User: How does this nanobody sit on its target, a bacterial WYL domain-containing protein?

Target: MNQELLDAVKNRQVICFYYESLHREVEPHVYGVNAKGEEELWGYQTAGQSKSGRVPCWRLFEVSLVENLYLAGRTFPGPRPGFPGNRPPLDTILAEV

Starting nanobody: QVQLVESGGGLVQAGGSLRLSCAASGFTVSLQIMAWYRQAPGKEREWVAAINPGDGSTRYADSVKGRFTISRDNAKNTVYLQMNSLKPEDTAVYYCNVFLEVTRGEYDLYWGQGTQVTVSA

Predicted complex (target, then binder):
């Protein structure tokens, strides 16, 4: 369990991290565990890079592959409109905005 | 090239039925979480229904439970929304969407262009 990520979701703090060597700026909305026991971050990527080139975009990230996570130093107001009900199923919700 | 094309919308009287289709290309619908959303005039887009990969288990928004059914046809690579007992408040543009893996453990959200459903009193 990543405590910094859990706190960022609960406190609506924007986070930055590297994923597949690309810098990501994300509004973290859900932190949870799937049926395979893998920790996942569901968030809205507002800035940085992506393999698809699509930014901003709703994204799911496997937390074990998140590197160098830090707080961006600002908050976001709350769940974005259209916060989707079709995110991959999570067996356990650790934090949700 | 990922593409989602919704169809089957139209004008229908309250109490009537419509079946929407979401034809997909560039990925296999049975391997992905597929969902329907709708957006009424002046409102935010809202989730309606989802179907899981594999076993095809389904989830619905409370406002449509018992009236709407999401399903898929794997041979046609198409997802459906059967809408029964339609009400004027179901009037909206209906969109399908999918999460697709773009790299290891990372998934992006894709949308179709939408199809209009209008339910008259």
């Amino acid at each position: 369990m990543n405590q910094e990520l859990l706190d960022a979701v609960k406190n609506r703090q924007v986070i930055c991290f590297y994923y597949e060597s690309l810098h990501r700026e994300v509004e973290p909305h859900v932190y949870g565990v799937n049926a395979k026991g893998e920790e996942e971050l569901w968030g809205y990527q507002t800035a940085g890079q992506s393999k698809s080139g699509r930014v901003p975009c709703w994204r799911l990230f496997e937390v074990s592959l998140v590197e160098n996570l830090y707080l961006a130093g600002r908050t976001f107001p709350g769940p974005r409109p259209g916060f989707p009900g079709n995110r991959p199923p999570l067996d356990t919700i650790l934090a949700e905005v | 090239q990922v593409q989602l094309v919704e169809s089957g919308g139209g004008l229908v009287q309250a109490g009537g039925s419509l079946r929407l289709s979401c034809a997909a290309s560039g990925f296999t619908v049975s391997l992905q979480i597929m969902a329907w959303y709708r957006q009424a005039p002046g409102k935010e887009r809202e989730w309606v229904a989802a179907i899981n990969p594999g076993d095809g288990s389904t989830r619905y928004a409370d406002s449509v439970k018992g009236r709407f059914t999401i399903s898929r046809d794997n041979a046609k690579n198409t997802v459906y929304l059967q809408m029964n007992s339609l009400k004027p408040e179901d009037t909206a543009v209906y969109y399908c969407n999918v999460f697709l893996e773009v790299t290891r453990g990372e998934y992006d959200l894709y949308w179709g262009q939408g199809t209009q459903v209008t339910v008259s009193a």

Expert: All structures and binding effects here are computed, so however plausible, they remain unmeasured. Numbering is sequential along each chain.

The nanobody relies mainly on its CDR3 loop, where Gly105, Tyr107 and Leu109 form backbone hydrogen bonds with a target strand at Glu62, Leu60 and Trp58. The loop's Glu106 makes salt bridges with target Arg24 and Arg59, and its Asp108 with target Arg54 and Arg59. Binder Phe99 rests on target Trp42, and framework Tyr37 on target Pro84. This design is the baseline until a better mutant replaces it.

User: What does F99G do in CDR3?

Expert: The mutant is predicted to bind worse. Glycine removes the ring that lies against target Trp42 and only grazes target Asn86. The pose shifts and binder Tyr107 reaches that tryptophan instead, apparently without making up the loss.

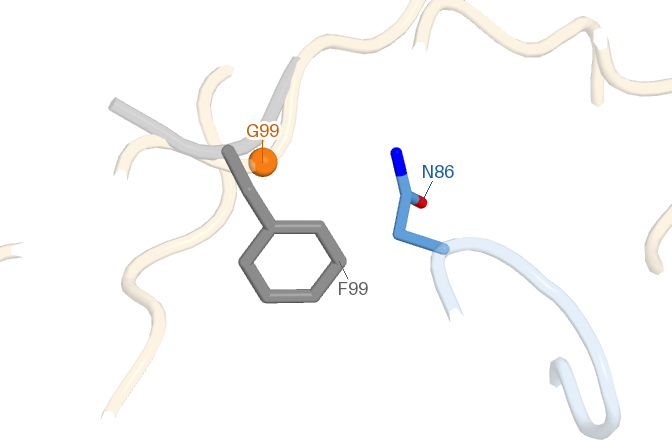
F99G near target Asn86, with the old binder laid onto the new pose, the old side chain gray, the new residue orange and the target blue. Each close-up shows one of several predicted models, with close polar atoms joined by dashes; the text goes by what most predictions agree on, which may be fewer bonds.

User: And Y107P, further along the loop?

Expert: It is expected to be a far weaker binder, with no reliable placement on the target. Binder Tyr107 lies against target Leu60 and pairs with its backbone. Proline lacks an amide hydrogen and restricts the backbone, which probably disrupts that pairing.

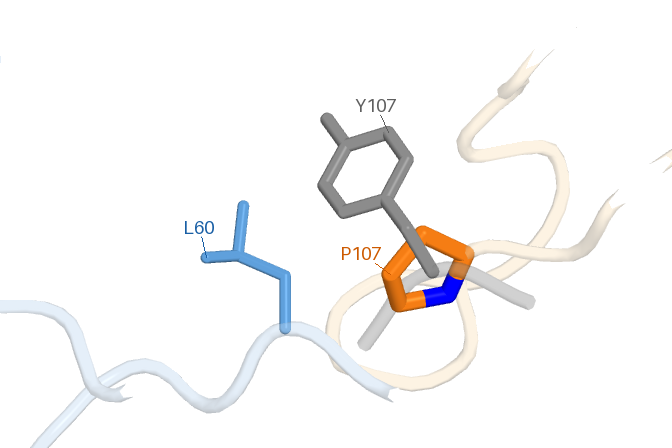
Y107P beside target Leu60.

User: How does D108H fare?

Expert: Predicted binding is worse. The aspartate hydrogen-bonds to target Ser52 and bridges target Arg54 and Arg59, whereas histidine holds only Arg54, in a shifted pose. A mostly neutral ring seems a poor match for this positive patch.

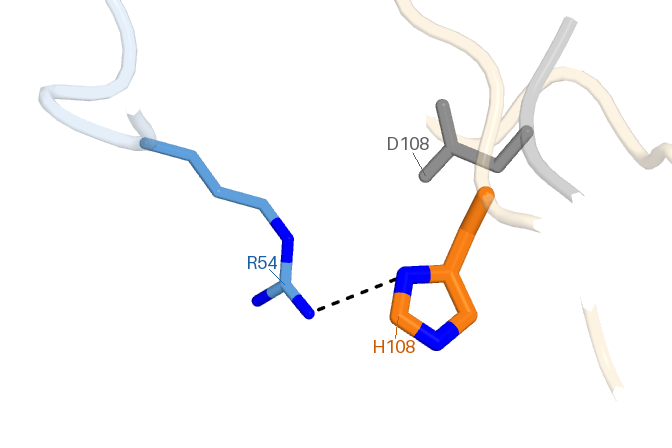
D108H with target Arg54, the old binder laid onto the new pose.

User: What about N52P in CDR2, with L109N and Y110F in CDR3?

Expert: Together they are predicted to bind far worse. In the baseline, Asn52 has no lasting target contact, Leu109 lies on target Trp58, and Tyr110 on target Arg54. The mutant cannot be placed with confidence, and no single mutation can be blamed.

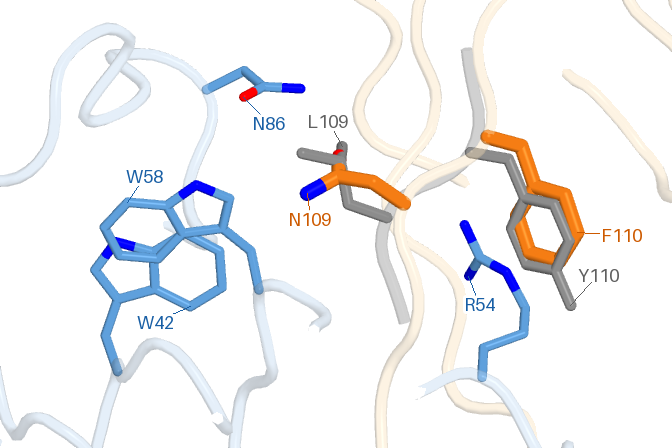
L109N and Y110F laid onto the earlier pose, with target Trp42, Arg54, Trp58 and Asn86.

User: What happens with T103P in CDR3?

Expert: A weaker binder is expected. The threonine's contacts with target Glu20 and Lys51 disappear, and nearby binder Gly105 loses its backbone hydrogen bonds to target Tyr19 and Glu62. Proline may bend this stretch out of position.

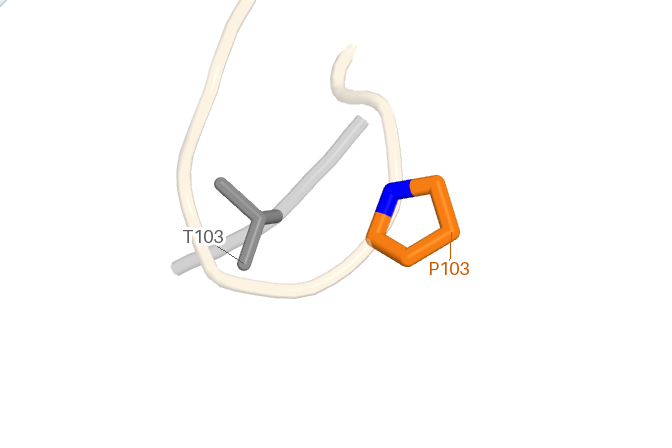
T103P, with the old binder laid onto the new pose.

User: And E106I?

Expert: This mutant is predicted to bind far worse, and its pose is uncertain. The glutamate lies against target Tyr19 and Phe61 while pairing with target Arg24 and Arg59. Isoleucine offers hydrophobic surface but no charge, which suggests the salt bridges matter.

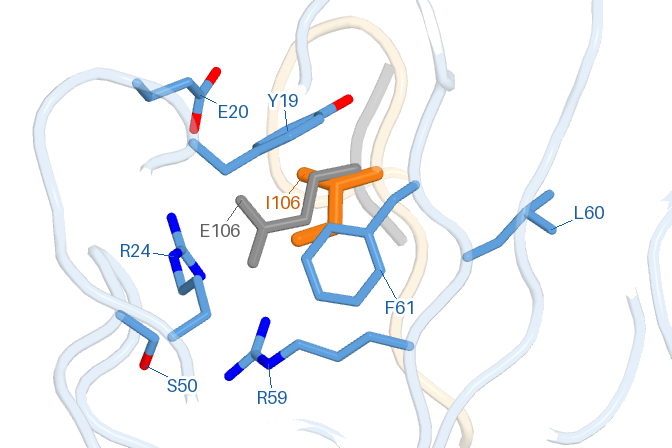
E106I among target Tyr19, Arg24, Arg59 and Phe61.

User: What if E106F, Y107D and D108H come together?

Expert: The result is expected to be a much weaker binder, without a dependable pose. Both acids that pair with the target's arginines are gone, as is the ring on target Leu60. A new acid at binder position 107 evidently does not rescue the combination.

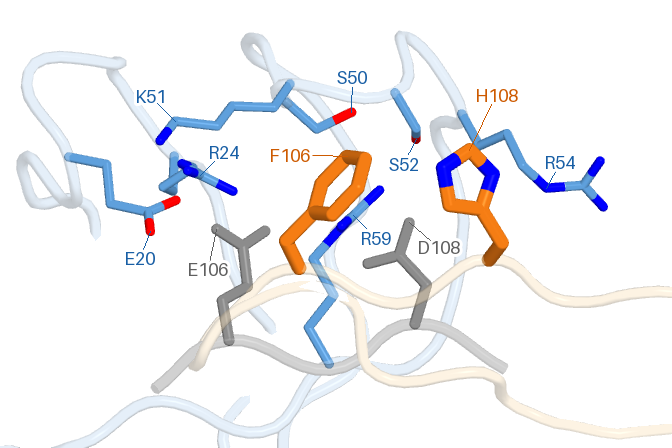
E106F and D108H near target Arg24, Ser52, Arg54 and Arg59.

User: How about Y107L alone?

Expert: It is predicted to bind worse. Leucine keeps both the backbone pairing and the packing with target Leu60, and also reaches target Pro88. Further contacts appear elsewhere, so the contacts do not explain the decline.

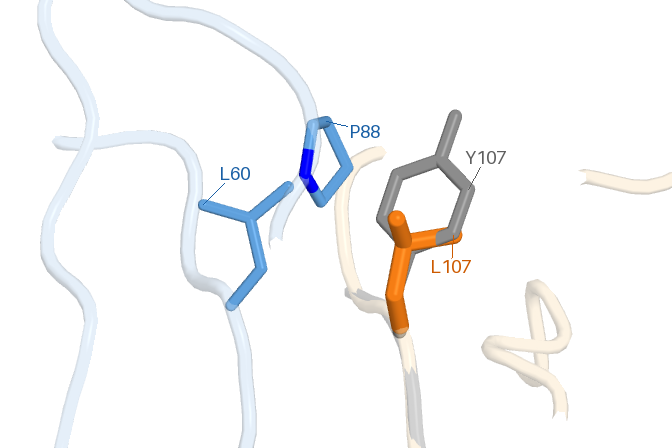
Y107L with target Leu60 and Pro88.

User: What of I33V, R59G and E106Y, one in each CDR?

Expert: Much worse binding is predicted, and no trustworthy pose emerges. In the baseline, Ile33 only brushes target Pro88 and the binder's own Arg59 has no steady partner. Losing the salt bridges of binder Glu106 is a likely cause, given E106I, though the other mutations may contribute.

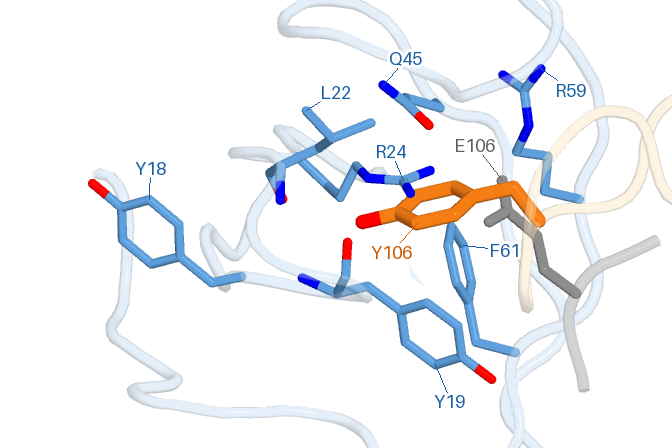
E106Y laid onto the earlier pose, with target Tyr19, Arg24, Arg59 and Phe61.

User: What does D108E do?

Expert: This mutant is predicted to bind better and becomes the baseline. Glutamate keeps the hydrogen bond to target Ser52 and the salt bridges to target Arg54 and Arg59, and now also lies along Arg54. Binder Glu106 loses some packing on target Arg59, but the longer acid may fit this patch more comfortably.

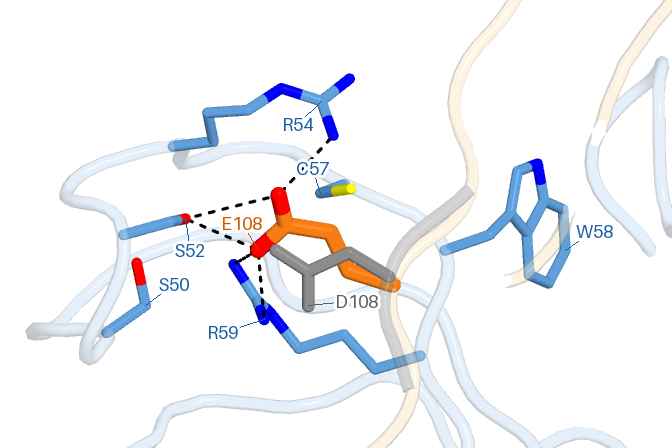
D108E with target Ser52, Arg54, Cys57 and Arg59.

User: And N97S, at the base of CDR3?

Expert: It is expected to be a far stronger binder and is carried forward. The asparagine hydrogen-bonds to target Asn86, while serine has no stable target contact. The pose shifts, bringing framework Tyr37 against target Asn86 and into a hydrogen bond with the backbone of target Arg87. Framework Arg45 also meets target Gly85. Although hydrogen bonds to target Gly85 and Arg54 are lost, the smaller side chain may let the framework settle more favorably.

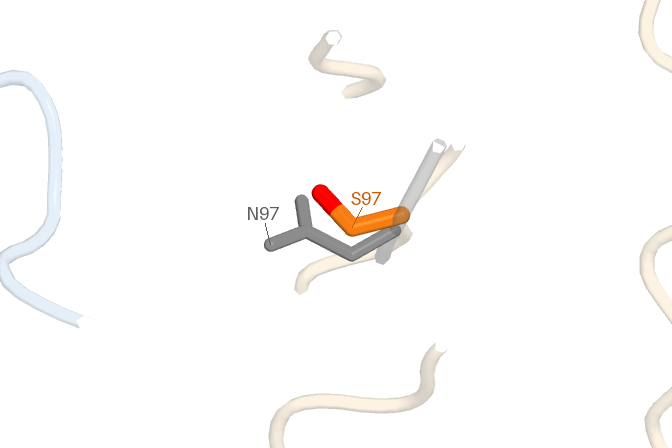
N97S, with the old binder laid onto the new pose.

User: How do R59K, G105Y and Y110Q fare together?

Expert: The mutant is predicted to bind far worse. In the current baseline, CDR2's Arg59 holds target Pro89 and forms a salt bridge with target Asp91; lysine does neither. Binder Tyr105 loses glycine's backbone pairing with target Glu62, and binder Gln110 scarcely reaches target Arg54. The pose shifts, and these losses cannot be weighed separately.

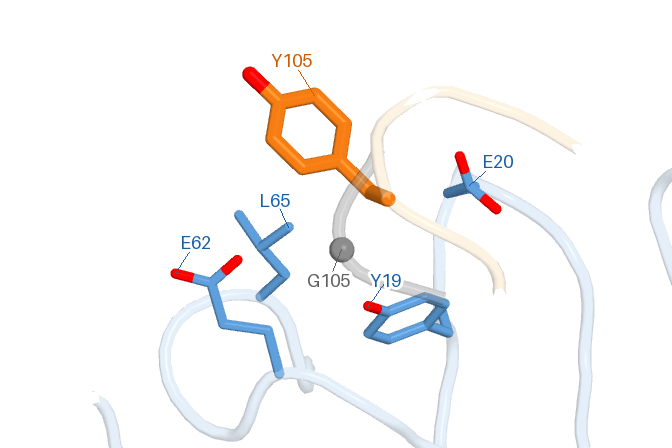
G105Y near target Tyr19, Glu20, Glu62 and Leu65.

User: What about Q32N in CDR1, with T103S and L109Q?

Expert: A stronger binder is expected, and all three join the baseline. Binder Gln109 stays against target Trp42, as leucine does, and adds a hydrogen bond to the backbone of target Asn86. Binder Ser103 keeps target Lys51 but releases Tyr19 and Glu20, while binder position 32 has no steady contact either way. The new hydrogen bond could help, but no mutant isolates it.

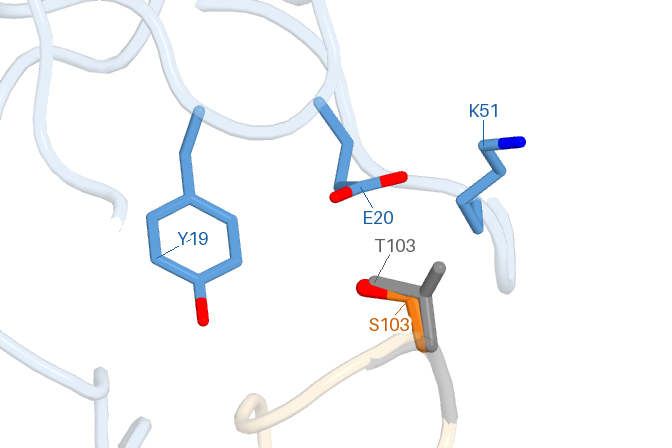
T103S with target Tyr19, Glu20 and Lys51.

User: And S103P?

Expert: It is predicted to bind much worse. Proline still touches target Lys51, and binder Val102 gains target Ser52, so the contacts offer no explanation. As with T103P, backbone restriction is a possible reason.

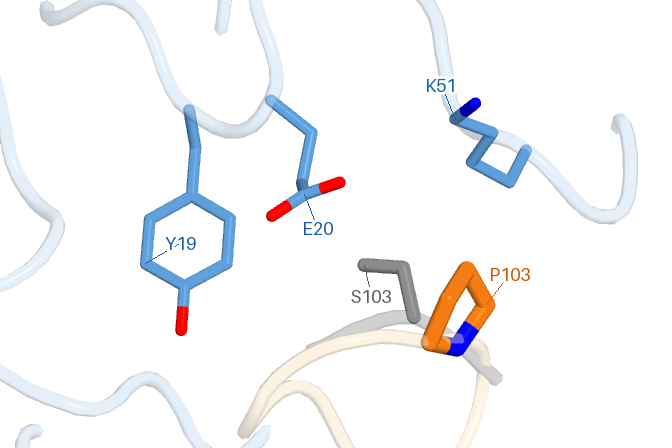
S103P with target Tyr19, Glu20 and Lys51.

User: What does Y110E change?

Expert: Predicted binding is about the same, so the baseline keeps tyrosine. A salt bridge to target Arg54 replaces the ring's packing and hydrogen bond with that residue, apparently an even trade.

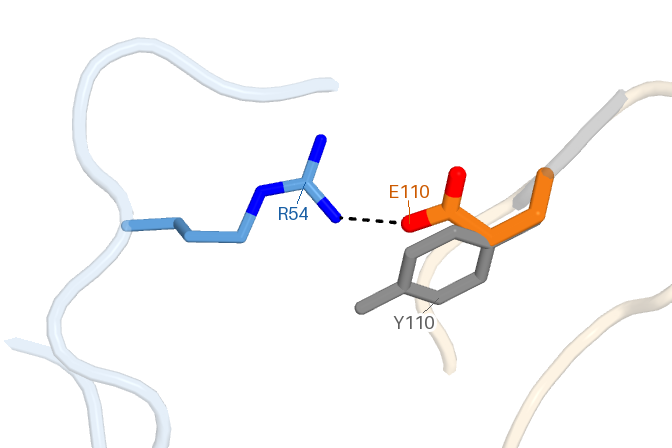
Y110E beside target Arg54.

User: How about A50L in CDR2, with F99W and S103N?

Expert: This is expected to be a far weaker binder. Binder Leu50 still meets target Pro89 and binder Asn103 adds target Glu20, but binder Trp99 loses phenylalanine's contact with Pro89. The binder's Tyr37 and Arg59 also lose hydrogen bonds to the target backbone at Arg87 and Leu90. The combined bulk may crowd that target loop.

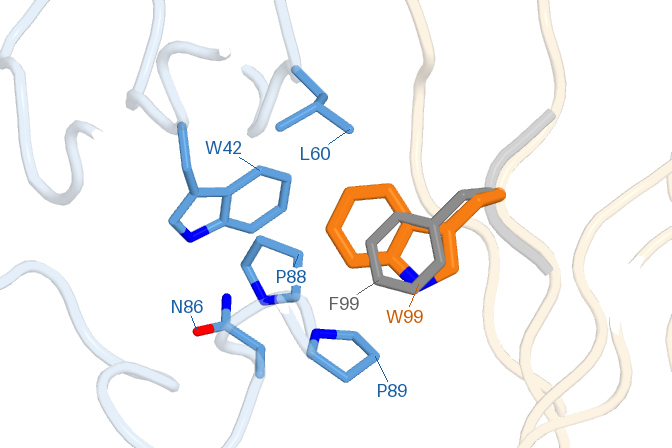
F99W among target Trp42, Leu60, Asn86, Pro88 and Pro89.

User: And Y107F?

Expert: It is predicted to bind about equally well, and the baseline stands. Phenylalanine preserves the packing and backbone pairing with target Leu60, so the hydroxyl appears dispensable.

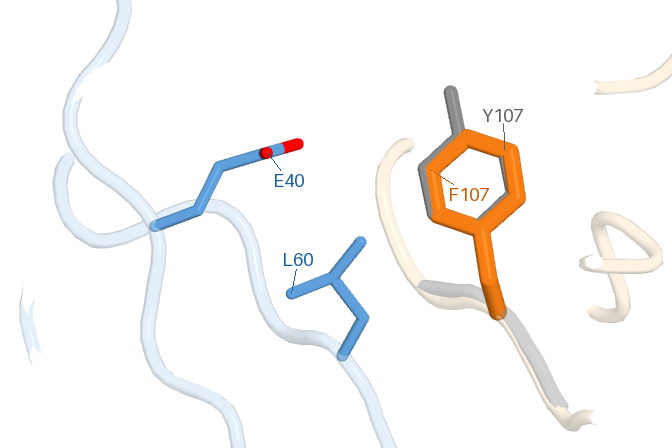
Y107F with target Glu40 and Leu60.

User: What happens with F99M, S103T and E108Q?

Expert: The mutant is predicted to bind far worse, in a different pose. Binder Met99 keeps target Trp42 but leaves Pro88 and Pro89, and binder Thr103 leaves target Lys51. Neutral Gln108 loses the salt bridges to target Arg54 and Arg59. That echoes D108H, although its share here is unknown.

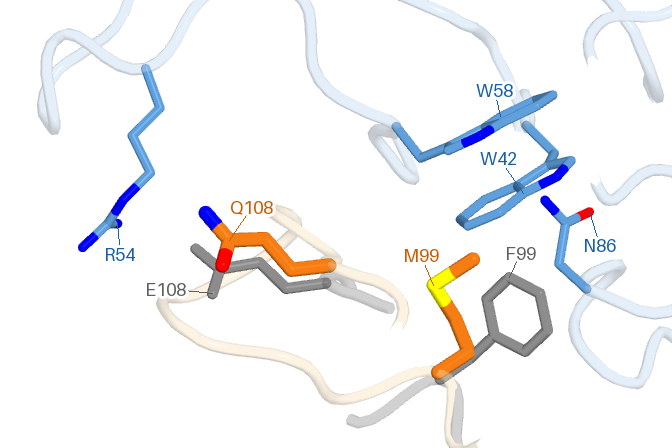
F99M and E108Q with target Trp42, Arg54, Trp58 and Asn86, the old binder laid onto the new pose.

User: Which design comes out best?

Expert: The one carrying Q32N, N97S, T103S, D108E and L109Q. It is predicted to bind far better than the start, with a confidently modelled interface.

Its sequence: QVQLVESGGGLVQAGGSLRLSCAASGFTVSLNIMAWYRQAPGKEREWVAAINPGDGSTRYADSVKGRFTISRDNAKNTVYLQMNSLKPEDTAVYYCSVFLEVSRGEYEQYWGQGTQVTVSA

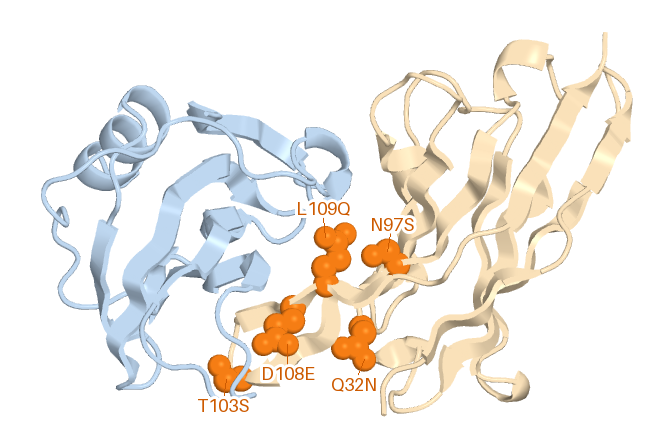
The whole final complex, with the target pale blue, the binder pale orange and side chains that differ from the start as orange spheres.

User: So what does this target want from a binder?

Expert: The predictions favor a CDR3 that pairs its backbone with the target strand through positions 105 and 107, and presents acids to target Arg24, Arg54 and Arg59. Glutamate does best of the residues tried at binder positions 106 and 108. They also favor tyrosine or phenylalanine at 107 against target Leu60, and binder Phe99 against target Trp42, Pro88 and Pro89. Binder position 110 accepts tyrosine or glutamate.

A small serine at binder position 97 is favored, in a pose where the binder's Tyr37, Arg45, Trp47, Ala50 and Arg59 hold the target stretch from Gly85 to Asp91. Binder Ser103 and Gln109 are supported only as part of a combination.

The predictions argue against removing either acid, putting proline at binder position 103 or 107, or stripping the side chain from 99. Added bulk at binder positions 50, 99 and 105 also looks risky, though that evidence comes only from combined mutations.